Side-chain swaps in a minibinder against a bacterial YceI family protein

A glutamate stands out on one strand of the target, a bacterial YceI family protein. Its negative charge sits just ahead of a glycine-rich turn, in a site that also offers methionine, isoleucine, leucine and phenylalanine side chains. The binder is a helical protein of 80 residues. Nothing here is measured: every structure and outcome is a computed prediction.

Target sequence: MNSRELMLALSLIAFAYAPLTLADNSGRLIQGAGTTMVTGGTGAPDFVPVITKFGIHWRNGQGRLECLALAPSAKAGDPGSGNFDKNVMYVTGTIESVEVHGKVAHLTGKATVTGLGAGSDRPFTATAERGGPGAQFVLTVSGLTFDEIVLDGQIKF

Starting binder: MSVRFLKRIFRGDLEVLAEQFGSLSPYLLEAAENVDPENPPRAERVLQVLYNSLPEEEKERFLEFAEEIIKEVEEEEARQ

This is the structural model for those sequences.
């Protein structure tokens, strides 16, 4: 066995599909808070990881999403070193709809973005997997996609 | 990946991992401490992020480290 086969296994993520459920989820409670790391997507930097402090709340057909993206500051170095304290993007959104398919929630809404992708009334979509560390979170806003995984905290629904 | 392998990485050898790969972020080490290795999709994503966060020279060492654990797990399974 060679390192290429192991590297391919480590690099592949098979997204599990689930049967579609017919759901109006306006009454469902969704709560999430924690820290993610950006691992890919068109908005991700090529050389320096970014973490996100996120918050999600949805109840009774209303909800909000916040994502604060933080990059290393002051001491440029290898990924995984230094403090993540430089604000490079802040997303504050109103969630307008939710669809739940198994362990995955699909959110849509409008957001105000500062920093990367700045603007008001930006349509966003998000896919949030239920659970804690290792759960997937994908945000698309301002024409950029951010593939993220939860490092700390969780998403409940 | 097998649950035995993921358990070795995240529960058996985590201190070794942190010592040998000093560039790992405390955020990633915390995720590794808390992820459920009996949930392969979640644990595999954390492992993937750990690997991808490493400098290129450490990535090759990480693959070698992981290959040794795979071999040990396979030998243990063959004895059952």
């Amino acid at each position: 066995m060679n390192s290429r086969e192991l590297m391919l296994a480590l690099s592949l993520i098979a997204f599990a599909y689930a049967p579609l459920t017919l759901a109006d989820n306006s009454g469902r409670l969704i709560q999430g808070a924690g820290t993610t790391m950006v691992t890919g997507g068109t908005g991700a930097p090529d050389f320096v990881p970014v973490i996100t402090k996120f918050g999600i709340h949805w109840r009774n057909g209303q909800g909000r999403l916040e994502c604060l993206a933080l990059a290393p500051s002051a001491k440029a170095g290898d990924p995984g070193s230094g403090n993540f304290d430089k604000n490079v993007m802040y997303v504050t959104g109103t969630i307008e709809s939710v669809e739940v398919h198994g362990k995955v929630a699909h959110l849509t809404g409008k957001a105000t973005v500062t920093g990367l992708g700045a603007g008001s009334d930006r349509p966003f979509t998000a896919t949030a997997e239920r659970g804690g560390p290792g759960a997937q979170f994908v945000l698309t806003v301002s024409g950029l996609t951010f593939d993220e995984i939860v490092l700390d905290g969780q998403i409940k629904f | 990946m097998s649950v035995r392998f993921l358990k070795r990485i995240f529960r058996g050898d985590l201190e070794v991992l942190a010592e040998q790969f000093g560039s790992l972020s405390p955020y990633l080490l915390e995720a590794a401490e808390n992820v459920d290795p009996e949930n392969p999709p979640r644990a595999e994503r954390v492992l993937q992020v750990l690997y991808n966060s490493l400098p290129e020279e450490e990535k090759e060492r990480f693959l070698e480290f992981a290959e040794e654990i795979i071999k040990e797990v396979e030998e243990e399974e063959a004895r059952q």

From binder helix 2, Y27 rests on target T35, I51, F84 and L151, while binder L28 meets target M37 and binder A31 meets target L151. In the following loop, V35 lies against target P133. From helix 3, R42 and R45 form salt bridges with the glutamate, target E129, and binder V49 contacts target T39 and I149. Each round makes swaps in the parent, the best design so far, and is compared with it.

Round 1, R45M+E67Y, ranks far worse than the start. Besides pairing with target E129, binder R45 hydrogen bonds to the backbone of target G134 and lies along I149. Methionine could keep the nonpolar contact but not the polar ones, and the variant has no reliable placement. Binder E67, on helix 4, makes no lasting contact, so the lost arginine is the likelier cause.

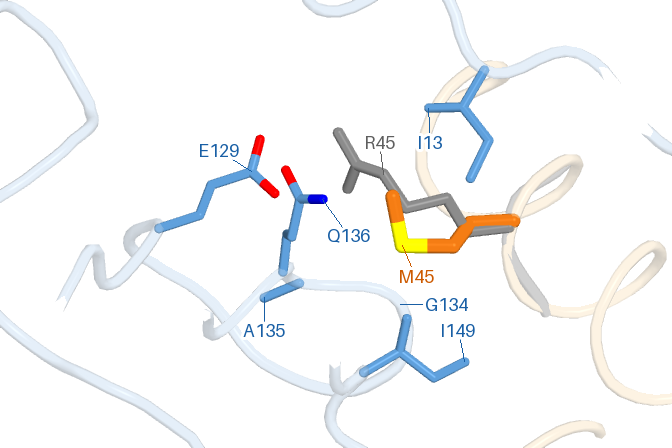
R45M laid onto the parent's pose near target E129, G134 and I149, with the old side chain gray, the new one orange and target residues blue. Dashes in these pictures mark polar contacts in a single prediction; only those that persist from model to model count as bonds in the text.

Round 2, E30T+P41E, ranks far better. Binder E30, on helix 2, holds its negative charge near target D152, whereas the neutral threonine settles against that aspartate. Binder Y27 also gains a hydrogen bond to target K53. On helix 3, P41 has no regular partner, and the new glutamate lands near the like charge of target E129. Relief of repulsion at position 30 is the more plausible explanation, though neither swap is tested alone. Both carry forward.

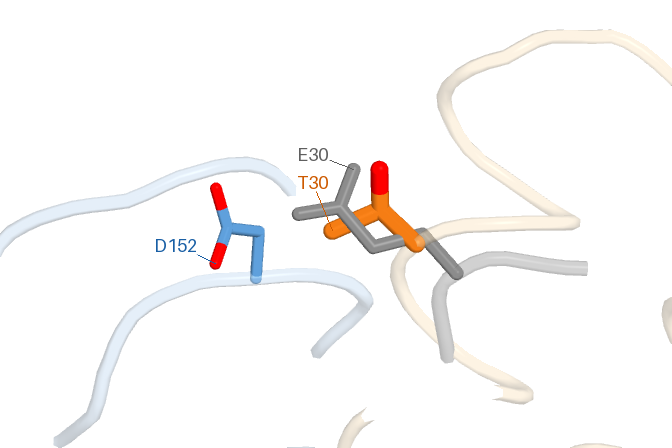
E30T beside target D152.

In round 3, L28F+R42E sends computed binding sharply down. Binder R42 lies across target E129, G134 and A135, pairing with the glutamate and hydrogen bonding to the R130 backbone. Reversing its charge probably turns attraction into repulsion. Phenylalanine may also crowd the place where binder L28 meets target M37 and L151. No dependable complex emerges to separate these effects.

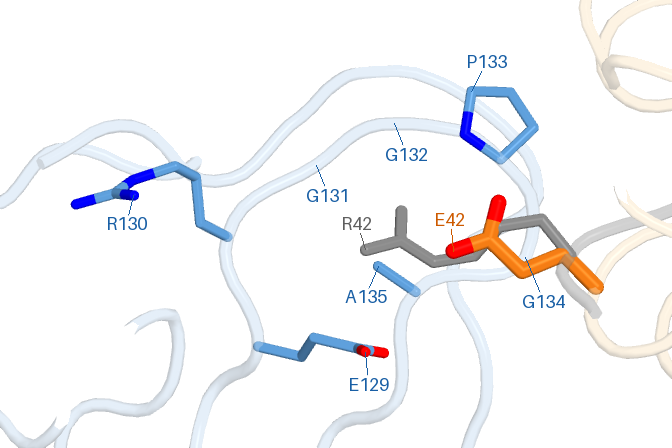
R42E with the target stretch from E129 to A135.

Round 4 brings S25R+V49T and ranks much lower. Binder V49 sits between target M37 and I149 in the parent. The more polar threonine keeps M37 but trades I149 for T39. Binder loop position 25 goes from grazing target G82 and F84 to grazing S81. The whole binder shifts: its P26 meets target S81 and F84, its Y27 leaves target T35 and K53 for M37, and its L28 loses M37. A hydroxyl may suit the nonpolar patch poorly.

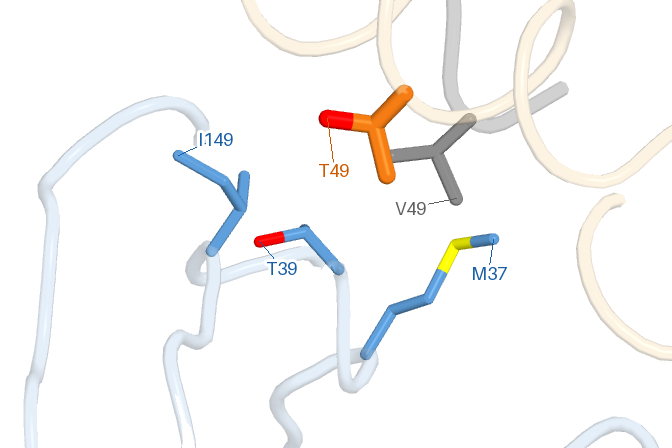
V49T among target M37, T39 and I149.

With Y27E+R42N, round 5 ranks about level with the parent. In a shifted pose, binder E27 keeps only target F84, and the short, neutral N42 keeps only target G134, giving up the salt bridge and backbone hydrogen bond. Binder V49 also loses target M37. These losses do not explain an even result, although one swap may offset the other. The parent stays.

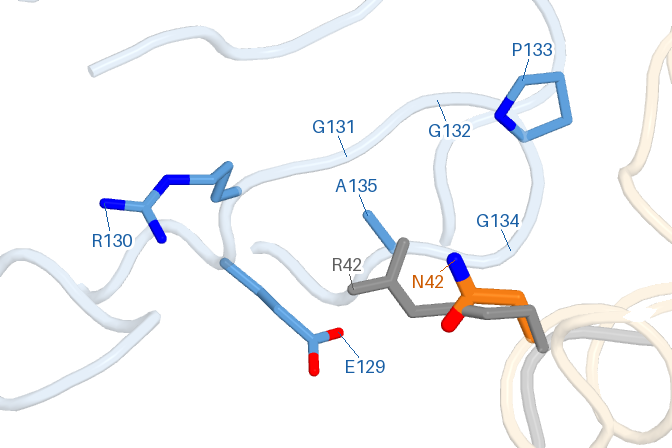
R42N beside target E129, R130 and G134.

Round 6, R42N+R45K, ranks far lower. Both binder arginines that pair with target E129 are replaced, and the binder finds no trustworthy position. Lysine keeps a positive charge but lacks the flat guanidinium group, which probably lets R45 engage target E129 and the G134 backbone together.

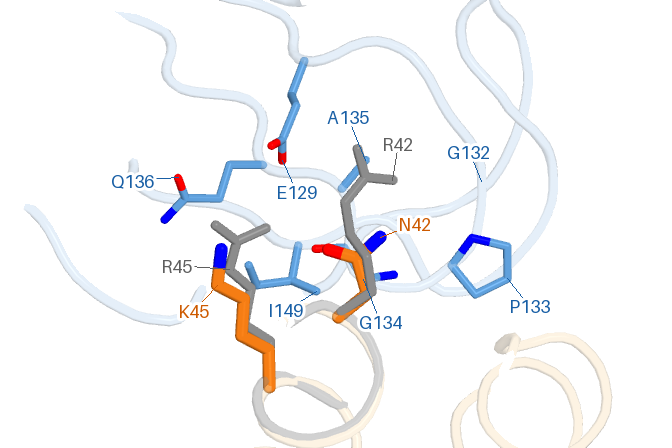
R42N+R45K laid onto the parent's pose near target E129, G134 and I149.

Computed binding goes down steeply in round 7, with L28P+V46F. Proline removes the leucine's reach to target M37 and L151 and may distort binder helix 2, since it has no backbone amide hydrogen. Binder V46 only brushes target P133 and G134, where a phenyl ring may not fit. The variant's placement is uncertain, so either could be responsible.

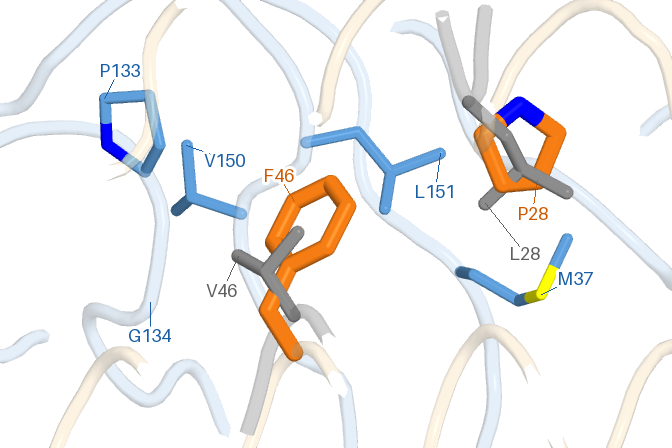
L28P+V46F with target M37, P133, G134 and L151.

Round 8 tries A31V+N34W, which ranks far worse. The methyl group of binder A31 sits directly against target L151, and binder N34 lightly touches target P133. Both swaps add bulk to this face of helix 2, which may hold it off the target. No reliable pose is predicted.

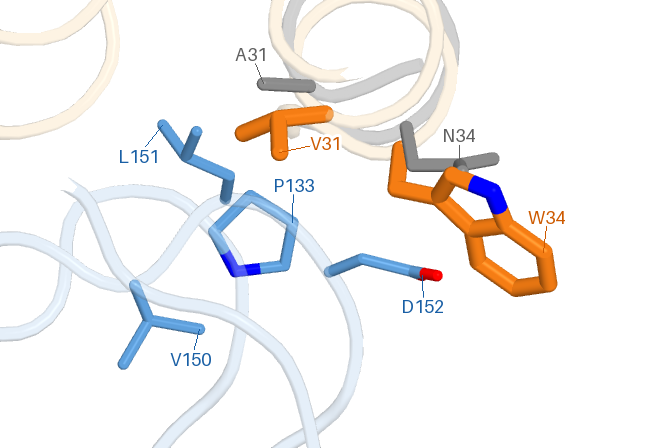
A31V+N34W laid onto the parent's pose by target P133 and L151.

At the same positions, A31E+N34Q ranks much lower in round 9, again without a settled pose. Glutamine is a modest extension of the asparagine near target P133. Glutamate seems the harsher change, bringing length and charge to target L151, next to the acidic D152.

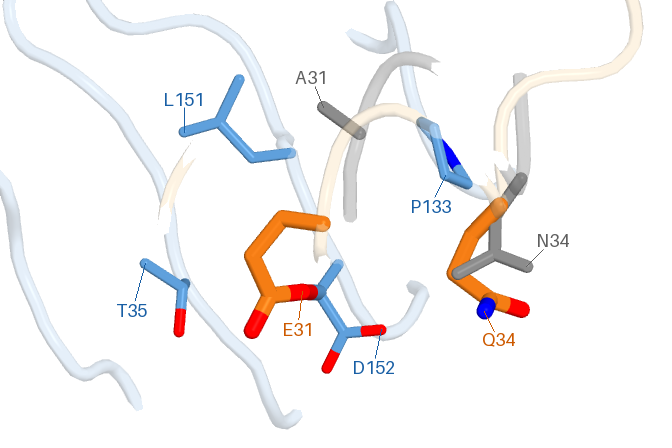
A31E+N34Q near target P133, L151 and D152.

Round 10 combines A31E+V49I, and computed binding drops a long way. Isoleucine keeps binder position 49 nonpolar but adds a carbon where valine meets target M37 and I149. The complex is too uncertain to read. Sharing A31E with round 9 suggests that glutamate fits poorly against target L151, without clearing either partner swap.

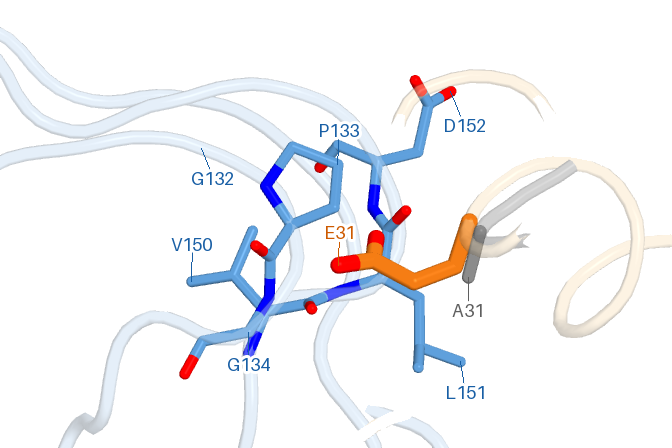
A31E laid onto the parent's pose beside target L151 and D152.

In round 11, Y27W+V46H ranks far worse. Tryptophan lacks the hydroxyl that binder Y27 can offer target K53, and it needs more room among T35, I51 and F84. Histidine puts a polar ring where binder V46 skims the target's turn. With no dependable placement, the cause stays open.

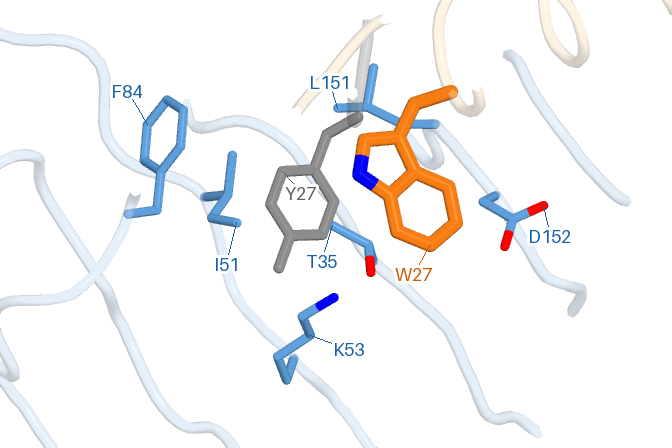
Y27W among target T35, I51, K53 and F84.

Round 12, A31S+R42N, ranks much lower. Binder S31 stays against target L151 and adds a hydrogen bond to its backbone. Binder N42 again retains only target G134, and binder Y27 loses its bond to target K53. The new hydrogen bond apparently fails to repay those losses, or the cost of burying a hydroxyl. Since R42N also appears in the level round 5, its effect may depend on its partner.

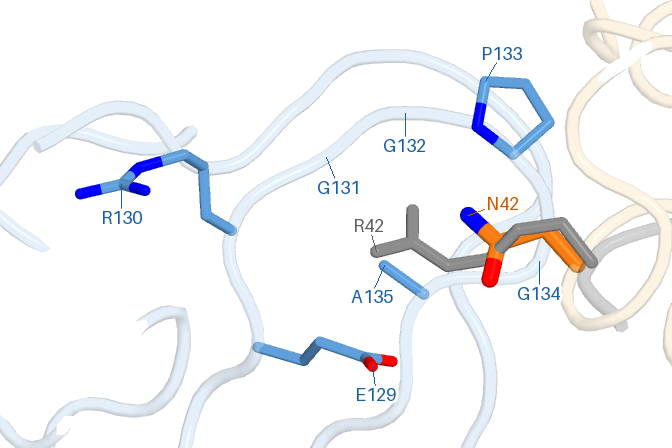
R42N against the target segment from E129 to A135.

R45Q+S53L takes computed binding far down in round 13, leaving no credible pose. Glutamine can hydrogen bond, but it is shorter than arginine and cannot form a salt bridge with target E129. Binder S53 has only a glancing contact with target F47, so position 45 is the stronger suspect.

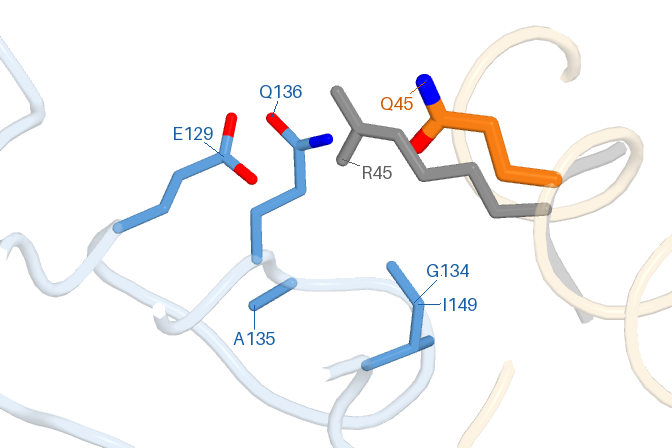
R45Q laid onto the parent's pose near target E129, Q136 and I149.

Round 14, R42V+V46W, ranks far worse. Valine cannot reproduce the bonds from binder R42 to target E129 and the R130 backbone. Tryptophan, a helical turn along, brings a very large ring toward target P133 and G134. Lost pairing and crowding may both contribute, but the binder cannot be placed with confidence.

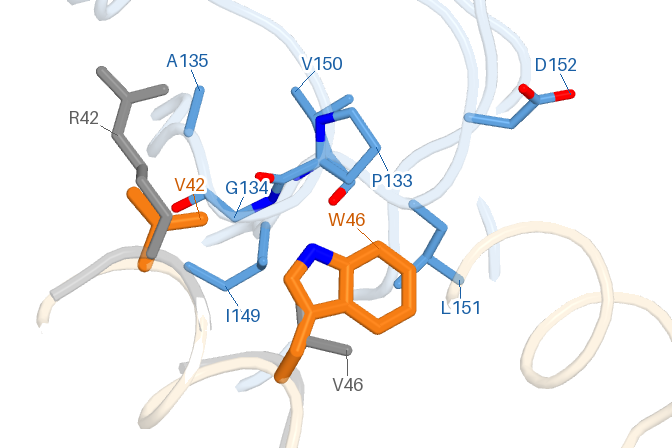
R42V+V46W laid onto the parent's pose by target P133, G134 and A135.

Round 15, A18K+Y27E, ranks better. Binder E27 stays against target I51 and F84 but gives up the tyrosine's contact with T35 and hydrogen bond to K53. Position 18, on binder helix 1, has no consistent target contact before or after. The contacts do not explain the gain, though they suggest that position 27 can do without a ring. Both swaps join E30T+P41E in the new parent.

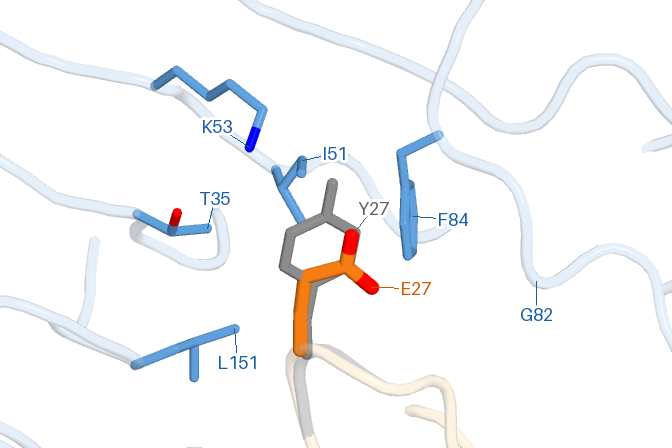
Y27E among target T35, I51, K53 and F84.

In round 16, R42A+R45V ranks far below this parent, in which binder R45 also hydrogen bonds to target Q136. Two short nonpolar side chains can supply none of the arginines' bonds to target E129, Q136 or the nearby backbone. That probably explains why no reliable complex is predicted.

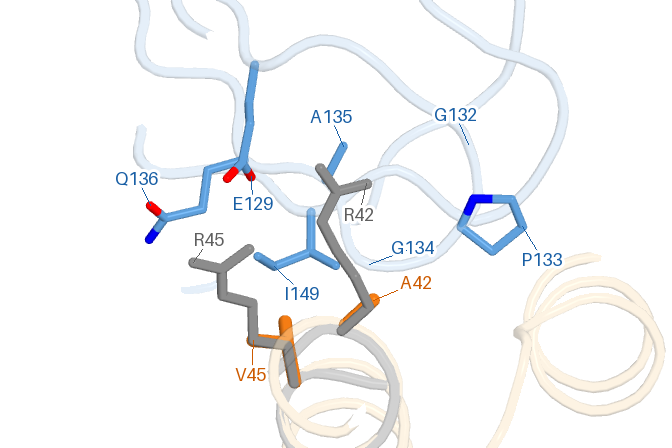
R42A+R45V laid onto the parent's pose near target E129, G134 and Q136.

With V35I+R45K in round 17, computed binding goes down sharply. Binder K45 rests on target T39, abandoning E129, G134, Q136 and I149. Binder I35 loses target P133 and only skims G134 and I149. New contacts from binder S25 and P55 to target G82 and G77, respectively, do not compensate. Even with R42 present, positive charge alone seems insufficient at position 45, though the loop swap may share the cost.

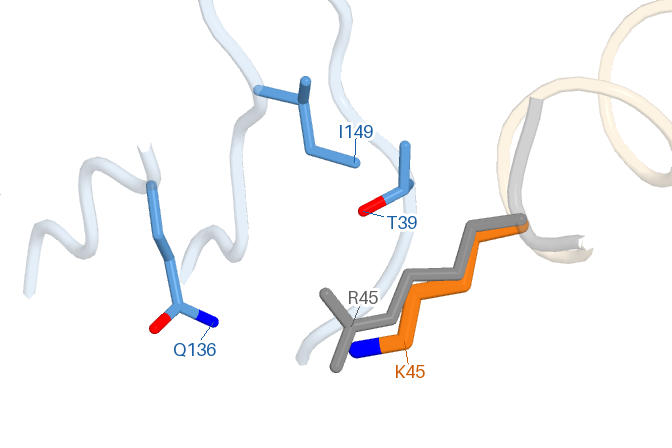
R45K near target T39, Q136 and I149, with the parent laid onto the new pose.

Round 18, S23T+R45L, ranks much worse and yields no convincing pose. Binder S23 sits in a loop without a steady target partner. Leucine at 45 might still cover target I149, so the result points toward the arginine's polar tip as the missing feature.

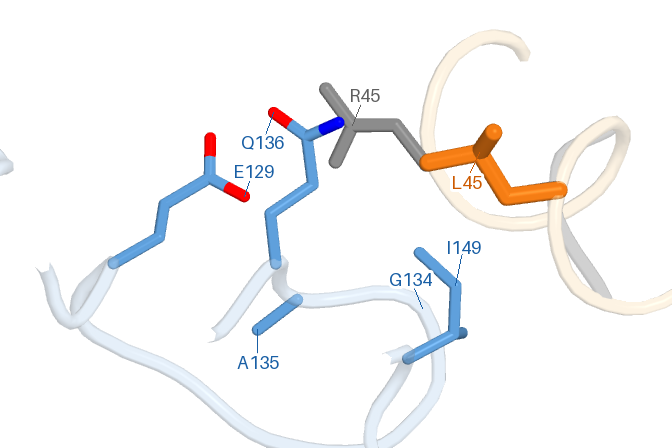
R45L laid onto the parent's pose beside target E129, Q136 and I149.

Round 19, R45T+V46S, ranks far lower. Threonine is uncharged and probably too short to span target E129, G134 and Q136, while serine removes nonpolar surface near target P133. The placement is unreliable, and the parent stays.

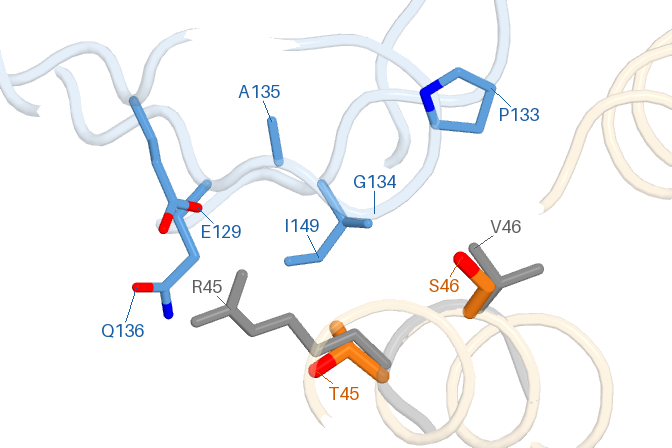
R45T+V46S laid onto the parent's pose near target E129, P133 and G134.

The best design overall comes from round 15 and carries A18K+Y27E+E30T+P41E. It ranks far better than the start, and its interface is predicted with confidence. In it, binder E41 forms a salt bridge with target K103 while remaining near E129, so P41E may contribute more than its first contacts suggest.

Final binder: MSVRFLKRIFRGDLEVLKEQFGSLSPELLTAAENVDPENPERAERVLQVLYNSLPEEEKERFLEFAEEIIKEVEEEEARQ

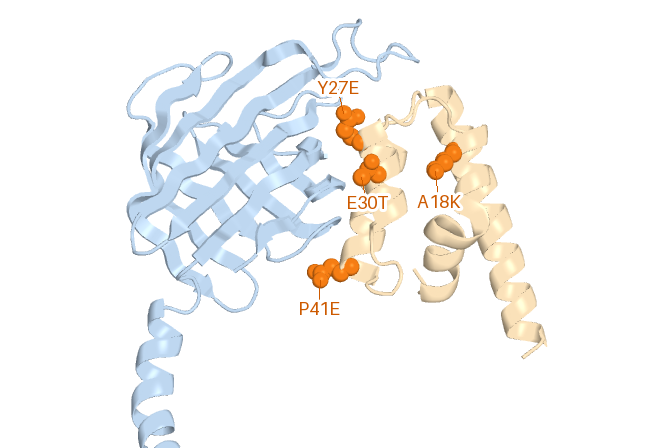
The final complex, with the target pale blue, the binder pale orange and the side chains that differ from the start as orange spheres.

The predictions favor a binder that presents arginines at positions 42 and 45 to target E129 and the backbone around the adjoining turn. The case is strongest for R45: every variant replacing it ranks far worse, even with lysine, although each carries a second swap. Around this polar anchor they favor compact nonpolar side chains, with binder L28 on target M37 and L151, binder A31 on target L151, binder V35 on target P133, and binder V49 on target M37 and I149.

At the edges, the favored combination has neutral threonine at binder position 30 beside target D152, glutamate at 41 near target K103, and glutamate at 27 against target I51 and F84. As far as paired swaps can show, the things to avoid are an acid at binder position 30 or 42, anything larger or more polar than alanine at 31, rings at 46, and changes to the size or polarity of the nonpolar residues at 28, 35 and 49.